The starting design is a nanobody that sits against a flavodoxin-like domain-containing protein from Akkermansia, covering a strand, the loops on either side of it and the helix that follows.

Target sequence: MEITIIYGTETGNSESLAQDARAKLTKLGHQAKVVDMEGMTVEQLKNAGTLLVITSTWGDGEPPTNAEALHQELKDSSEDLSEVSYAVFALGDEFYENFCQAGKDFDSFLECLKAQRLLPVVLSNGDHDDTFPEWVDAIAEKLS

Starting nanobody: EVQLVESGGGLVQAGGSLRLSCVASGITIYFYRMAWYRQPPGNERDWVATIQFSIPKYADSVKGRFTVSRDNAKNTLYLQMNSLEPEDTATYYCWDEFRKIWGQGTLVTVSS

Predicted structure:
């Protein structure tokens, strides 16, 4: 399967997880690539195949800096993503009022553009070391 | 159509144990963040436990006494409740966090 993994990060955690997912999915025989959300457009997402989104949330529920442009473009878009399958893994901390808001937004925006959800959005509360490997396993199961 | 059906509630003496079940249809629970909530008489619903994949989390008031688990082959969520206390008396609900769907509830009464 062709898999595009995009990440939004301020501190590198989402990027590190994205590389881990790529390595594991490649070992399982998929064609996986990691792409920085900065410079991504909704038009480019139309050809993603299976789209995995890994992102944190910053500020008052804002996406990371590298994800801001794509987040806004998805929010405003009317593109048809019905040929794209997706899943979202959000990094967050329930201490903050806008827990995992960027990840929730991406999940909702992709649904609104008719992308096909593979898994419910995963909202990690400081426990991604435990939950992320199982998320990748669940993705692999959905794709087999 | 997604349905969650709880069972296993009843009357139990303080110090006793019960196992609650929540049978799901219309979803595969392994892929969903599932939770148990409880509503004491005359009070709001309180979070009890959550399970995401194989990773459980618990409210402080039940840590060490309650265990959430699931049987994926039976598509069933469990709550094992040990060392029950009268303050555990409540209607217990299964919750699908993503779809925001509740089960009907099962009553647990703990007598002193």
């Amino acid at each position: 399967m062709e898999i595009t993994i995009i990440y939004g990060t301020e501190t590198g955690n989402s990027e590190s997880l994205a590389q881990d997912a790529r390595a594991k999915l490649t070992k399982l025989g998929h064609q996986a690539k990691v792409v920085d959300m900065e410079g991504m457009t909704v038009e480019q997402l139309k050809n993603a195949g299976t789209l995995l989104v890994i992102t944190s949330t910053w500020g008052d529920g804002e996406p990371p800096t590298n994800a801001e442009a794509l987040h806004q473009e998805l929010k405003d878009s009317s593109e048809d993503l019905s040929e794209v399958s997706y899943a979202v893994f959000a990094l967050g901390d329930e201490f903050y009022e806008n827990f995992c808001q960027a990840g929730k937004d991406f999940d909702s925006f992709l649904e609104c553009l008719k992308a096909q959800r593979l898994l419910p959005v995963v909202l990690s509360n400081g426990d991604h070391d435990d939950t992320f490997p199982e998320w990748v396993d669940a993705i692999a199961e959905k794709l087999s | 159509e997604v349905q969650l059906v709880e069972s296993g509630g009843g009357l139990v003496q303080a110090g006793g144990s019960l196992r609650l079940s929540c049978v799901a249809s219309g979803i595969t629970i392994y892929f969903y963040r599932m939770a148990w909530y409880r509503q004491p008489p005359g009070n709001e619903r309180d979070w009890v436990a959550t399970i995401q994949f194989s990773i459980p989390k618990y409210a402080d008031s039940v840590k060490g006494r309650f265990t959430v688990s699931r049987d994926n082959a039976k598509n069933t969520l469990y709550l094992q409740m040990n060392s029950l206390e009268p303050e555990d008396t409540a209607t217990y609900y299964c919750w699908d966090e993503f779809r925001k769907i509740w089960g009907q509830g099962t009553l647990v009464t703990v007598s002193s």

Residues are numbered sequentially along each chain, not by an antibody scheme. Every statement about binding comes from a prediction of the interface, and the structures too are computed rather than measured.

In CDR1, binder F31 rests on target L119, A138 and K142, and binder Y32 on target P120, while binder R33 forms a salt bridge with target E94 and a hydrogen bond to the L123 backbone. In CDR2, binder F53 lies between target V122 on the strand and E134, W135 and A138 on the helix. Binder S54 hydrogen-bonds to target E134, binder I55 covers target D130 and T131, and binder K57 reaches target D127 and the N125 backbone. From CDR3, F98 leans on target R117, P120 and V121. Each variant below is made from the best design so far, the incumbent, and all edits are to the binder.

F53→W/F98→L is predicted to bind far more weakly than the starting design. The variant has no reliable placement on the target, so its contacts cannot be read. Tryptophan may be too bulky for the space between strand and helix, and leucine may cover the target's P120 loop less well than a ring, but the two effects cannot be separated.

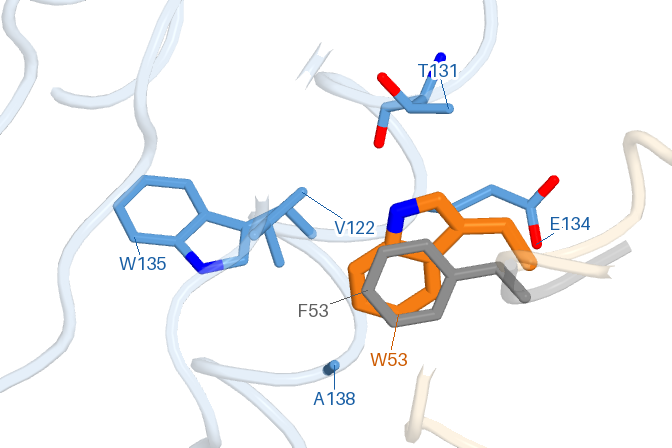
F53→W laid onto the earlier pose near target V122, E134, W135 and A138, with the old side chain gray, the new one orange and target residues blue. Only one of the repeated predictions is pictured each time, with dashes for its possible hydrogen bonds; the text follows the consensus of the predictions, so the two can differ.

If F31→Y/R33→N is applied, predicted binding goes up. Tyrosine keeps the ring's packing against target L119, A138 and K142, adds P120, and hydrogen-bonds to E141. Binder N33 gives up the arginine's links to target E94 and L123 and makes no lasting contact of its own. A hydroxyl meeting a carboxylate is a plausible source of the gain, though neither edit is tested alone. Both carry forward in the new incumbent.

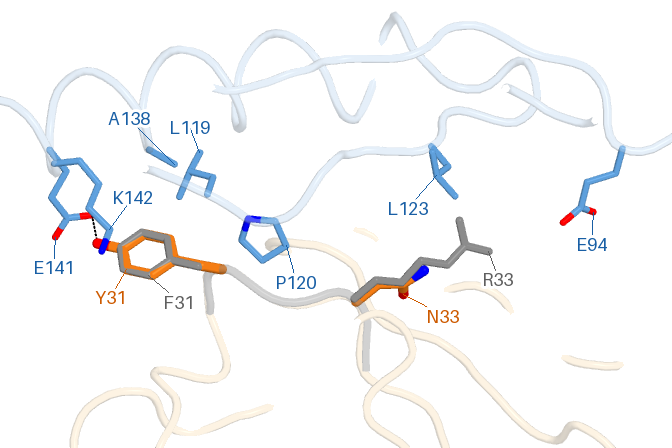
F31→Y/R33→N with target E94, L119, P120, L123, A138, E141 and K142.

Q52→M/I55→S destabilizes the modelled complex. Methionine settles against target V122 and T131, which glutamine only grazes, but serine merely brushes the D130 and T131 surface that isoleucine covers. Binder F53 also loses its contact with target V122. The new packing seems not to repay these losses, and the incumbent stays.

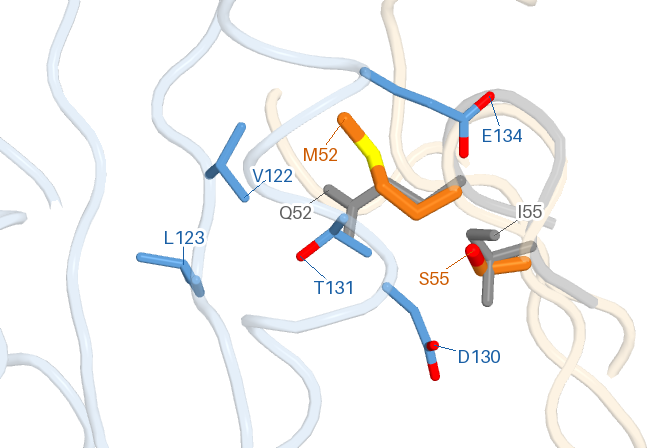
Q52→M/I55→S with target V122, L123, D130, T131 and E134.

Against the incumbent, Y30→N/F53→N is far weaker in the prediction. No dependable pose emerges. Binder Y30 only skims target E134 and E141, whereas binder F53 is seated on target V122, E134 and W135. Trading that ring for a small polar amide is therefore the likelier cause, although the edits come together.

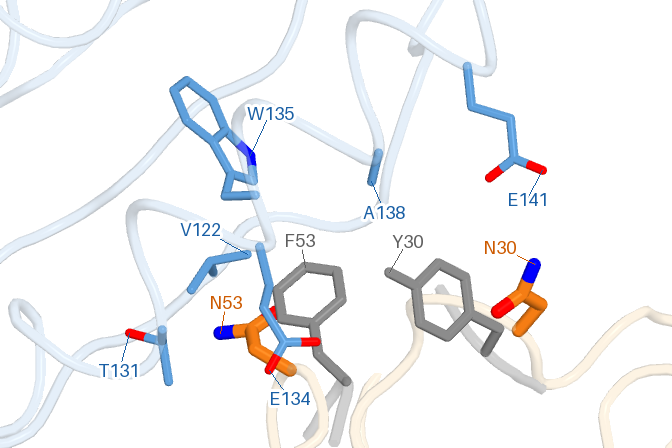
Y30→N/F53→N laid onto the earlier pose, beside target V122, E134, W135, A138 and E141.

With F53→L alone, binding is expected to drop sharply. The phenylalanine's fit against target V122, E134 and W135 gives way to a complex with no well-defined arrangement. Leucine is still hydrophobic, so this site appears to need the reach and flat shape of the phenyl ring as well as its nonpolar character.

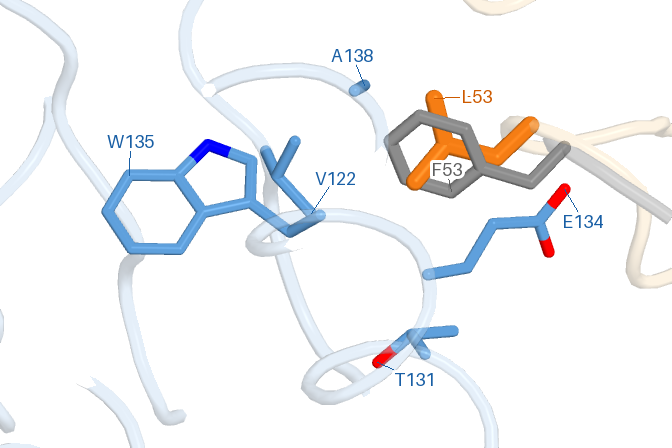
F53→L with target V122, T131, E134, W135 and A138.

The computed outcome of Y31→M is a much less stable complex. Methionine still lies on target L119, A138 and K142, but the P120 contact and the hydrogen bond to E141 disappear. Farther away, binder K57 stops packing against target D127, and binder F98 against target V121. A rigid ring with a polar tip may hold the nanobody in register in a way that a flexible chain cannot.

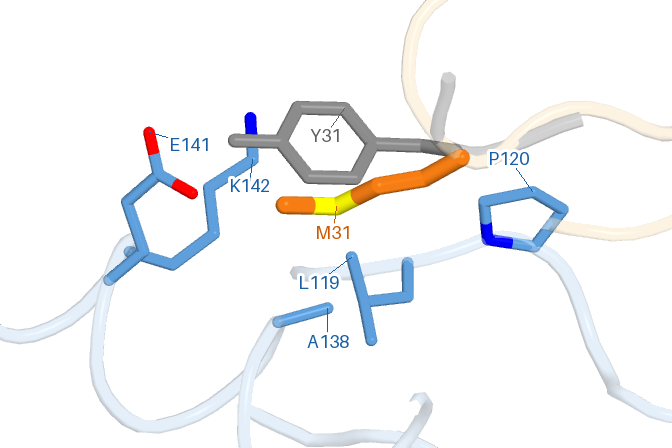
Y31→M with target L119, P120, A138, E141 and K142.

S54→G is predicted to be far weaker than the incumbent. Serine hydrogen-bonds to target E134 through both its backbone and its side chain, and glycine keeps neither bond. Removing the hydroxyl accounts for the side-chain bond, and a looser loop may account for the other. Binder F53 picks up target A138, which does not rescue the variant.

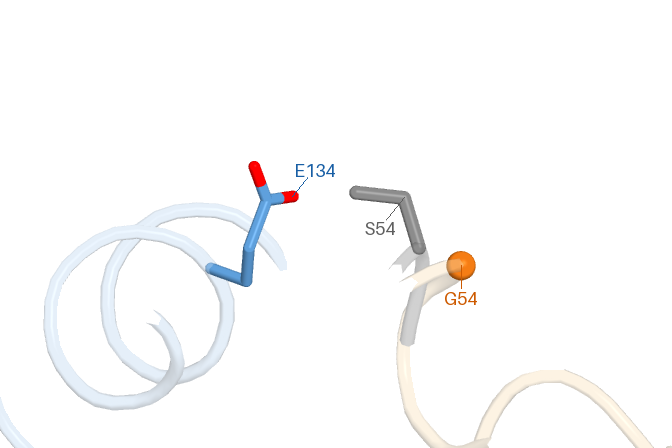
S54→G beside target E134.

If Y31→M/E97→Y is applied, predicted binding falls steeply. The nanobody can no longer be placed with confidence. In the incumbent, binder Y31 supplies packing and the bond to target E141, while binder E97 hardly reaches target L123. The methionine edit is already very costly alone, and tyrosine at 97 does not make up for it.

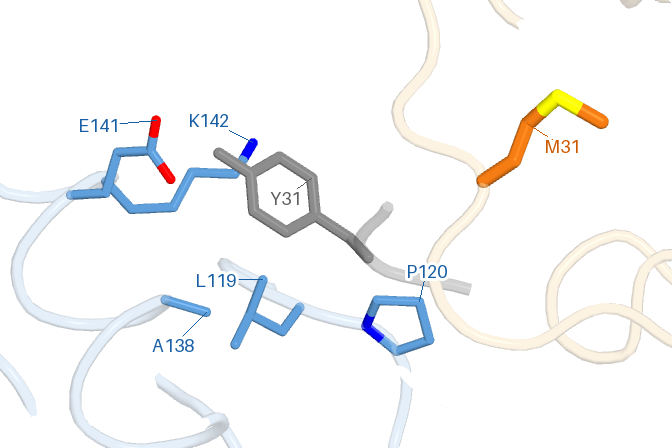
Y31→M laid onto the earlier pose, near target L119, P120, A138, E141 and K142.

R99→D stabilizes the predicted complex and joins the incumbent. Neither arginine nor aspartate at this CDR3 position holds a steady contact with the target. Binder F53 gains packing against target A138, but that also happens with S54→G, so the contacts do not really explain the result. An indirect effect on the shape of CDR3 is possible.

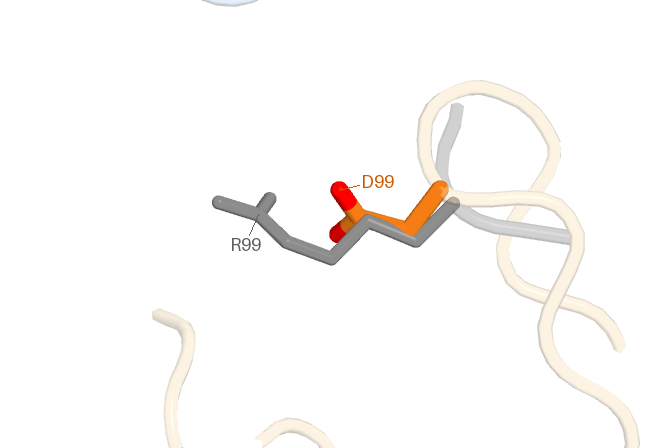
R99→D, with no target residue close enough to be drawn.

Compared with the incumbent, N33→R/F53→Y has weaker predicted binding. Arginine recovers its salt bridge to target E94, and binder Q52 gains a hydrogen bond to the target's L123 backbone. However, binder Y53 touches only the helix residues E134, W135 and A138 of the target and loses V122, while binder K57 loses its packing on target D127. The added hydroxyl may suit this largely nonpolar site poorly, though the arginine could share the blame.

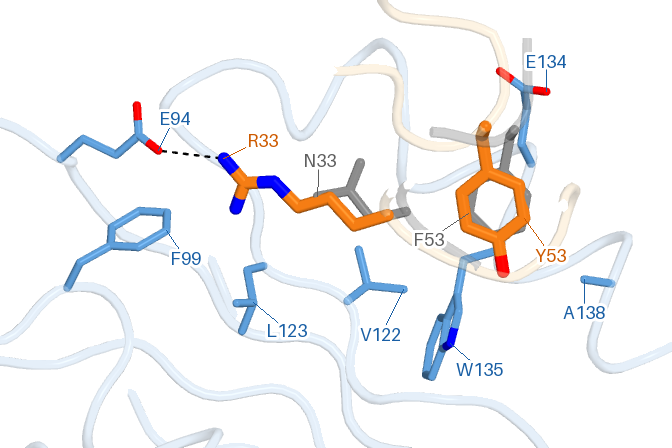
N33→R/F53→Y with target E94, V122, L123, E134, W135 and A138.

In the model, F98→S makes binding go down a long way. Phenylalanine spans target R117, P120 and V121, whereas serine reaches only P120. Binder K57 again loses its packing against target D127. Proline, valine and the aliphatic stem of arginine offer a nonpolar surface, which a small polar side chain probably leaves uncovered.

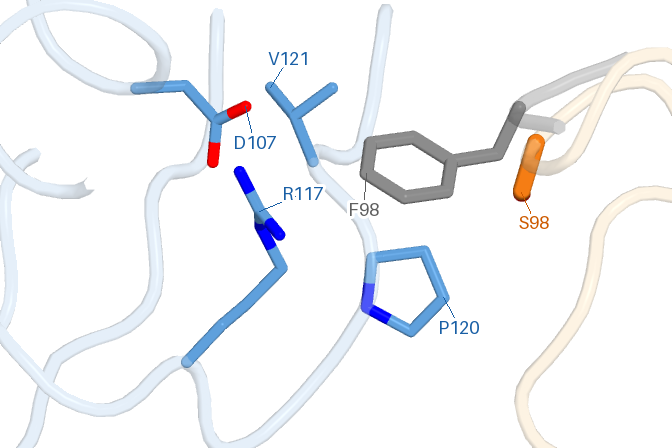
F98→S with target D107, R117, P120 and V121.

I55→R/F98→P greatly destabilizes the computed complex. Arginine forms a salt bridge with target D130 and shifts its packing from T131 to E134. Proline, like serine before it, retains only target P120, and binder K57 no longer lies against target D127. Losing the ring at 98 could be enough to explain the fall, so the value of arginine at 55 remains unknown.

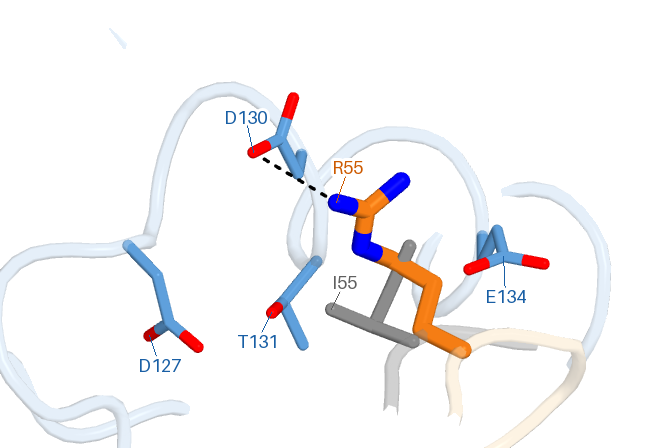
I55→R with target D127, D130, T131 and E134.

K57→E/F98→H comes out far weaker than the incumbent in predicted binding. The lysine's salt bridge to target D127 is replaced by a carboxylate close to target E94 and D127, where like charges should repel. Histidine keeps target P120 and V121 but loses R117. Both the charge reversal and the smaller, more polar ring may contribute.

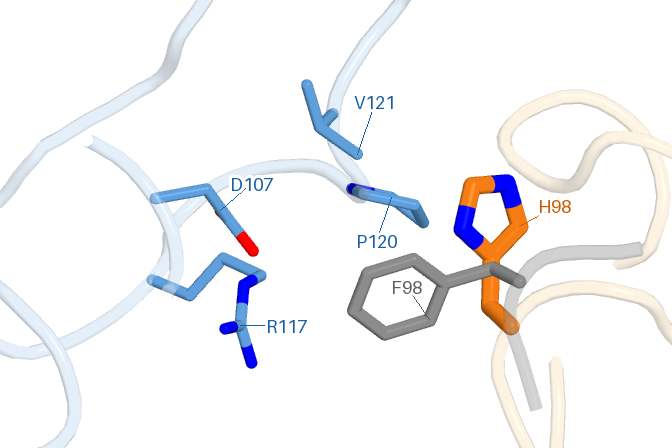
F98→H with target D107, R117, P120 and V121.

If I55→V is applied, predicted binding stays about flat. Valine covers target D130 and T131 as isoleucine does, suggesting that the shorter branched side chain is enough. Binder Q52 gains packing on target V122 while binder F53 loses target A138. The incumbent is unchanged and keeps its isoleucine.

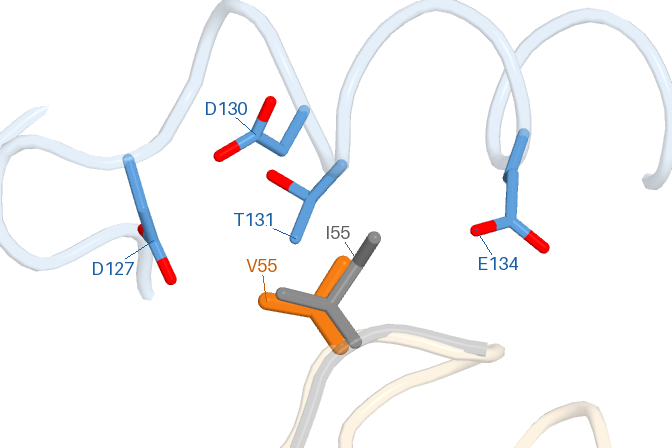
I55→V with target D127, D130, T131 and E134.

The modelled outcome of Y30→R/I55→V is a more stable complex. Where tyrosine only grazes the target helix, arginine forms a salt bridge with E141. Valine again covers target D130 and T131, binder Q52 gains target V122, and binder K57 hydrogen-bonds to the target's N125 backbone. Because I55→V alone is about neutral, the gain probably comes from placing a positive charge beside the acidic helix. Both edits carry forward.

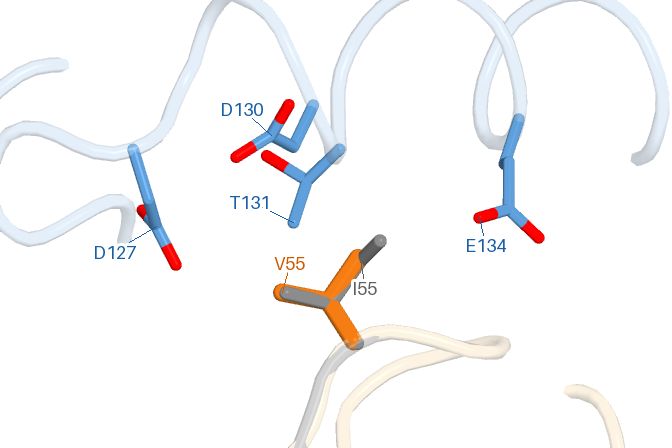
I55→V in the paired variant, beside target D127, D130, T131 and E134.

Set against this incumbent, R30→S/Y31→R is predicted to be far weaker. It yields no trustworthy pose. The edits remove both the salt bridge to target E141 and the tyrosine that bonds to E141 while resting on target L119, A138 and K142. An arginine moved one position along apparently cannot replace that arrangement.

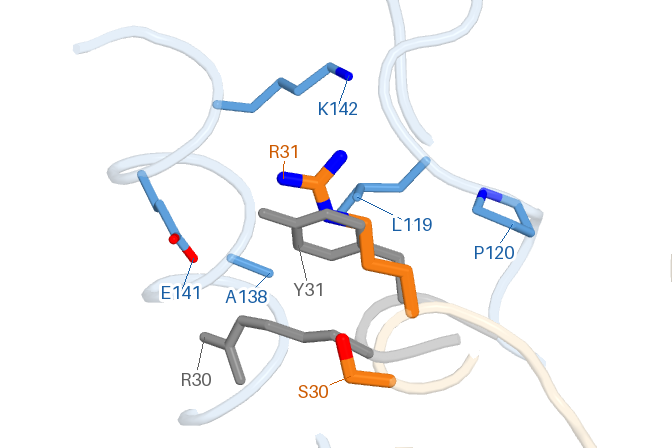
R30→S/Y31→R with target L119, P120, A138, E141 and K142.

With Y31→K applied, expected binding drops a great deal. Again the nanobody's placement is uncertain. Lysine could in principle pair with target E141, but it lacks the ring that covers target L119 and A138, and it would bring a positive charge near target K142. Together with the methionine result, this suggests that position 31 depends on aromatic packing.

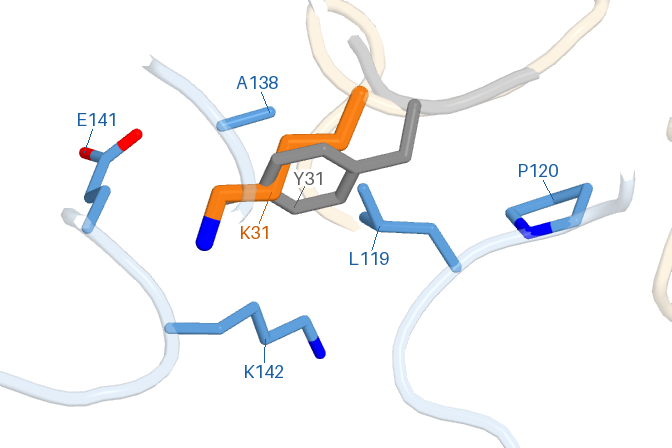
Y31→K with target L119, P120, A138, E141 and K142.

The best design overall carries Y30→R/F31→Y/R33→N/I55→V/R99→D. It is predicted to bind far better than the starting nanobody, and its interface is modelled with confidence.

Final nanobody: EVQLVESGGGLVQAGGSLRLSCVASGITIRYYNMAWYRQPPGNERDWVATIQFSVPKYADSVKGRFTVSRDNAKNTLYLQMNSLEPEDTATYYCWDEFDKIWGQGTLVTVSS

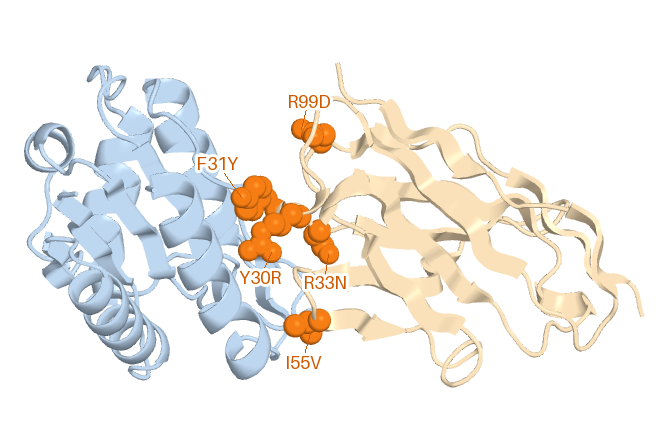
The whole final complex, with the target pale blue, the binder pale orange and the side chains that differ from the start as orange spheres.

The predictions favor a binder that lays aromatic rings on the target's nonpolar patches. That means tyrosine at binder position 31, over target L119, A138 and K142 with its hydroxyl toward E141; phenylalanine at 53, between target V122 and the helix around W135; and phenylalanine at 98, across target R117, P120 and V121. Around these rings they favor partners for the target's acidic side chains: binder R30 for E141, binder S54 for E134 and binder K57 for D127. Binder position 55 takes either valine or isoleucine against target D130 and T131. Aspartate is preferred to arginine at 99 for reasons the contacts do not reveal, and asparagine at 33 is retained without proof of a benefit of its own.

The predictions disfavor replacing the rings at binder positions 31, 53 and 98 with small, aliphatic or charged side chains, and putting glycine at 54. On the less certain evidence of paired edits, they also argue against a larger or hydroxylated ring at 53, histidine at 98, serine at 55, and an acidic residue at 57 facing target E94 and D127.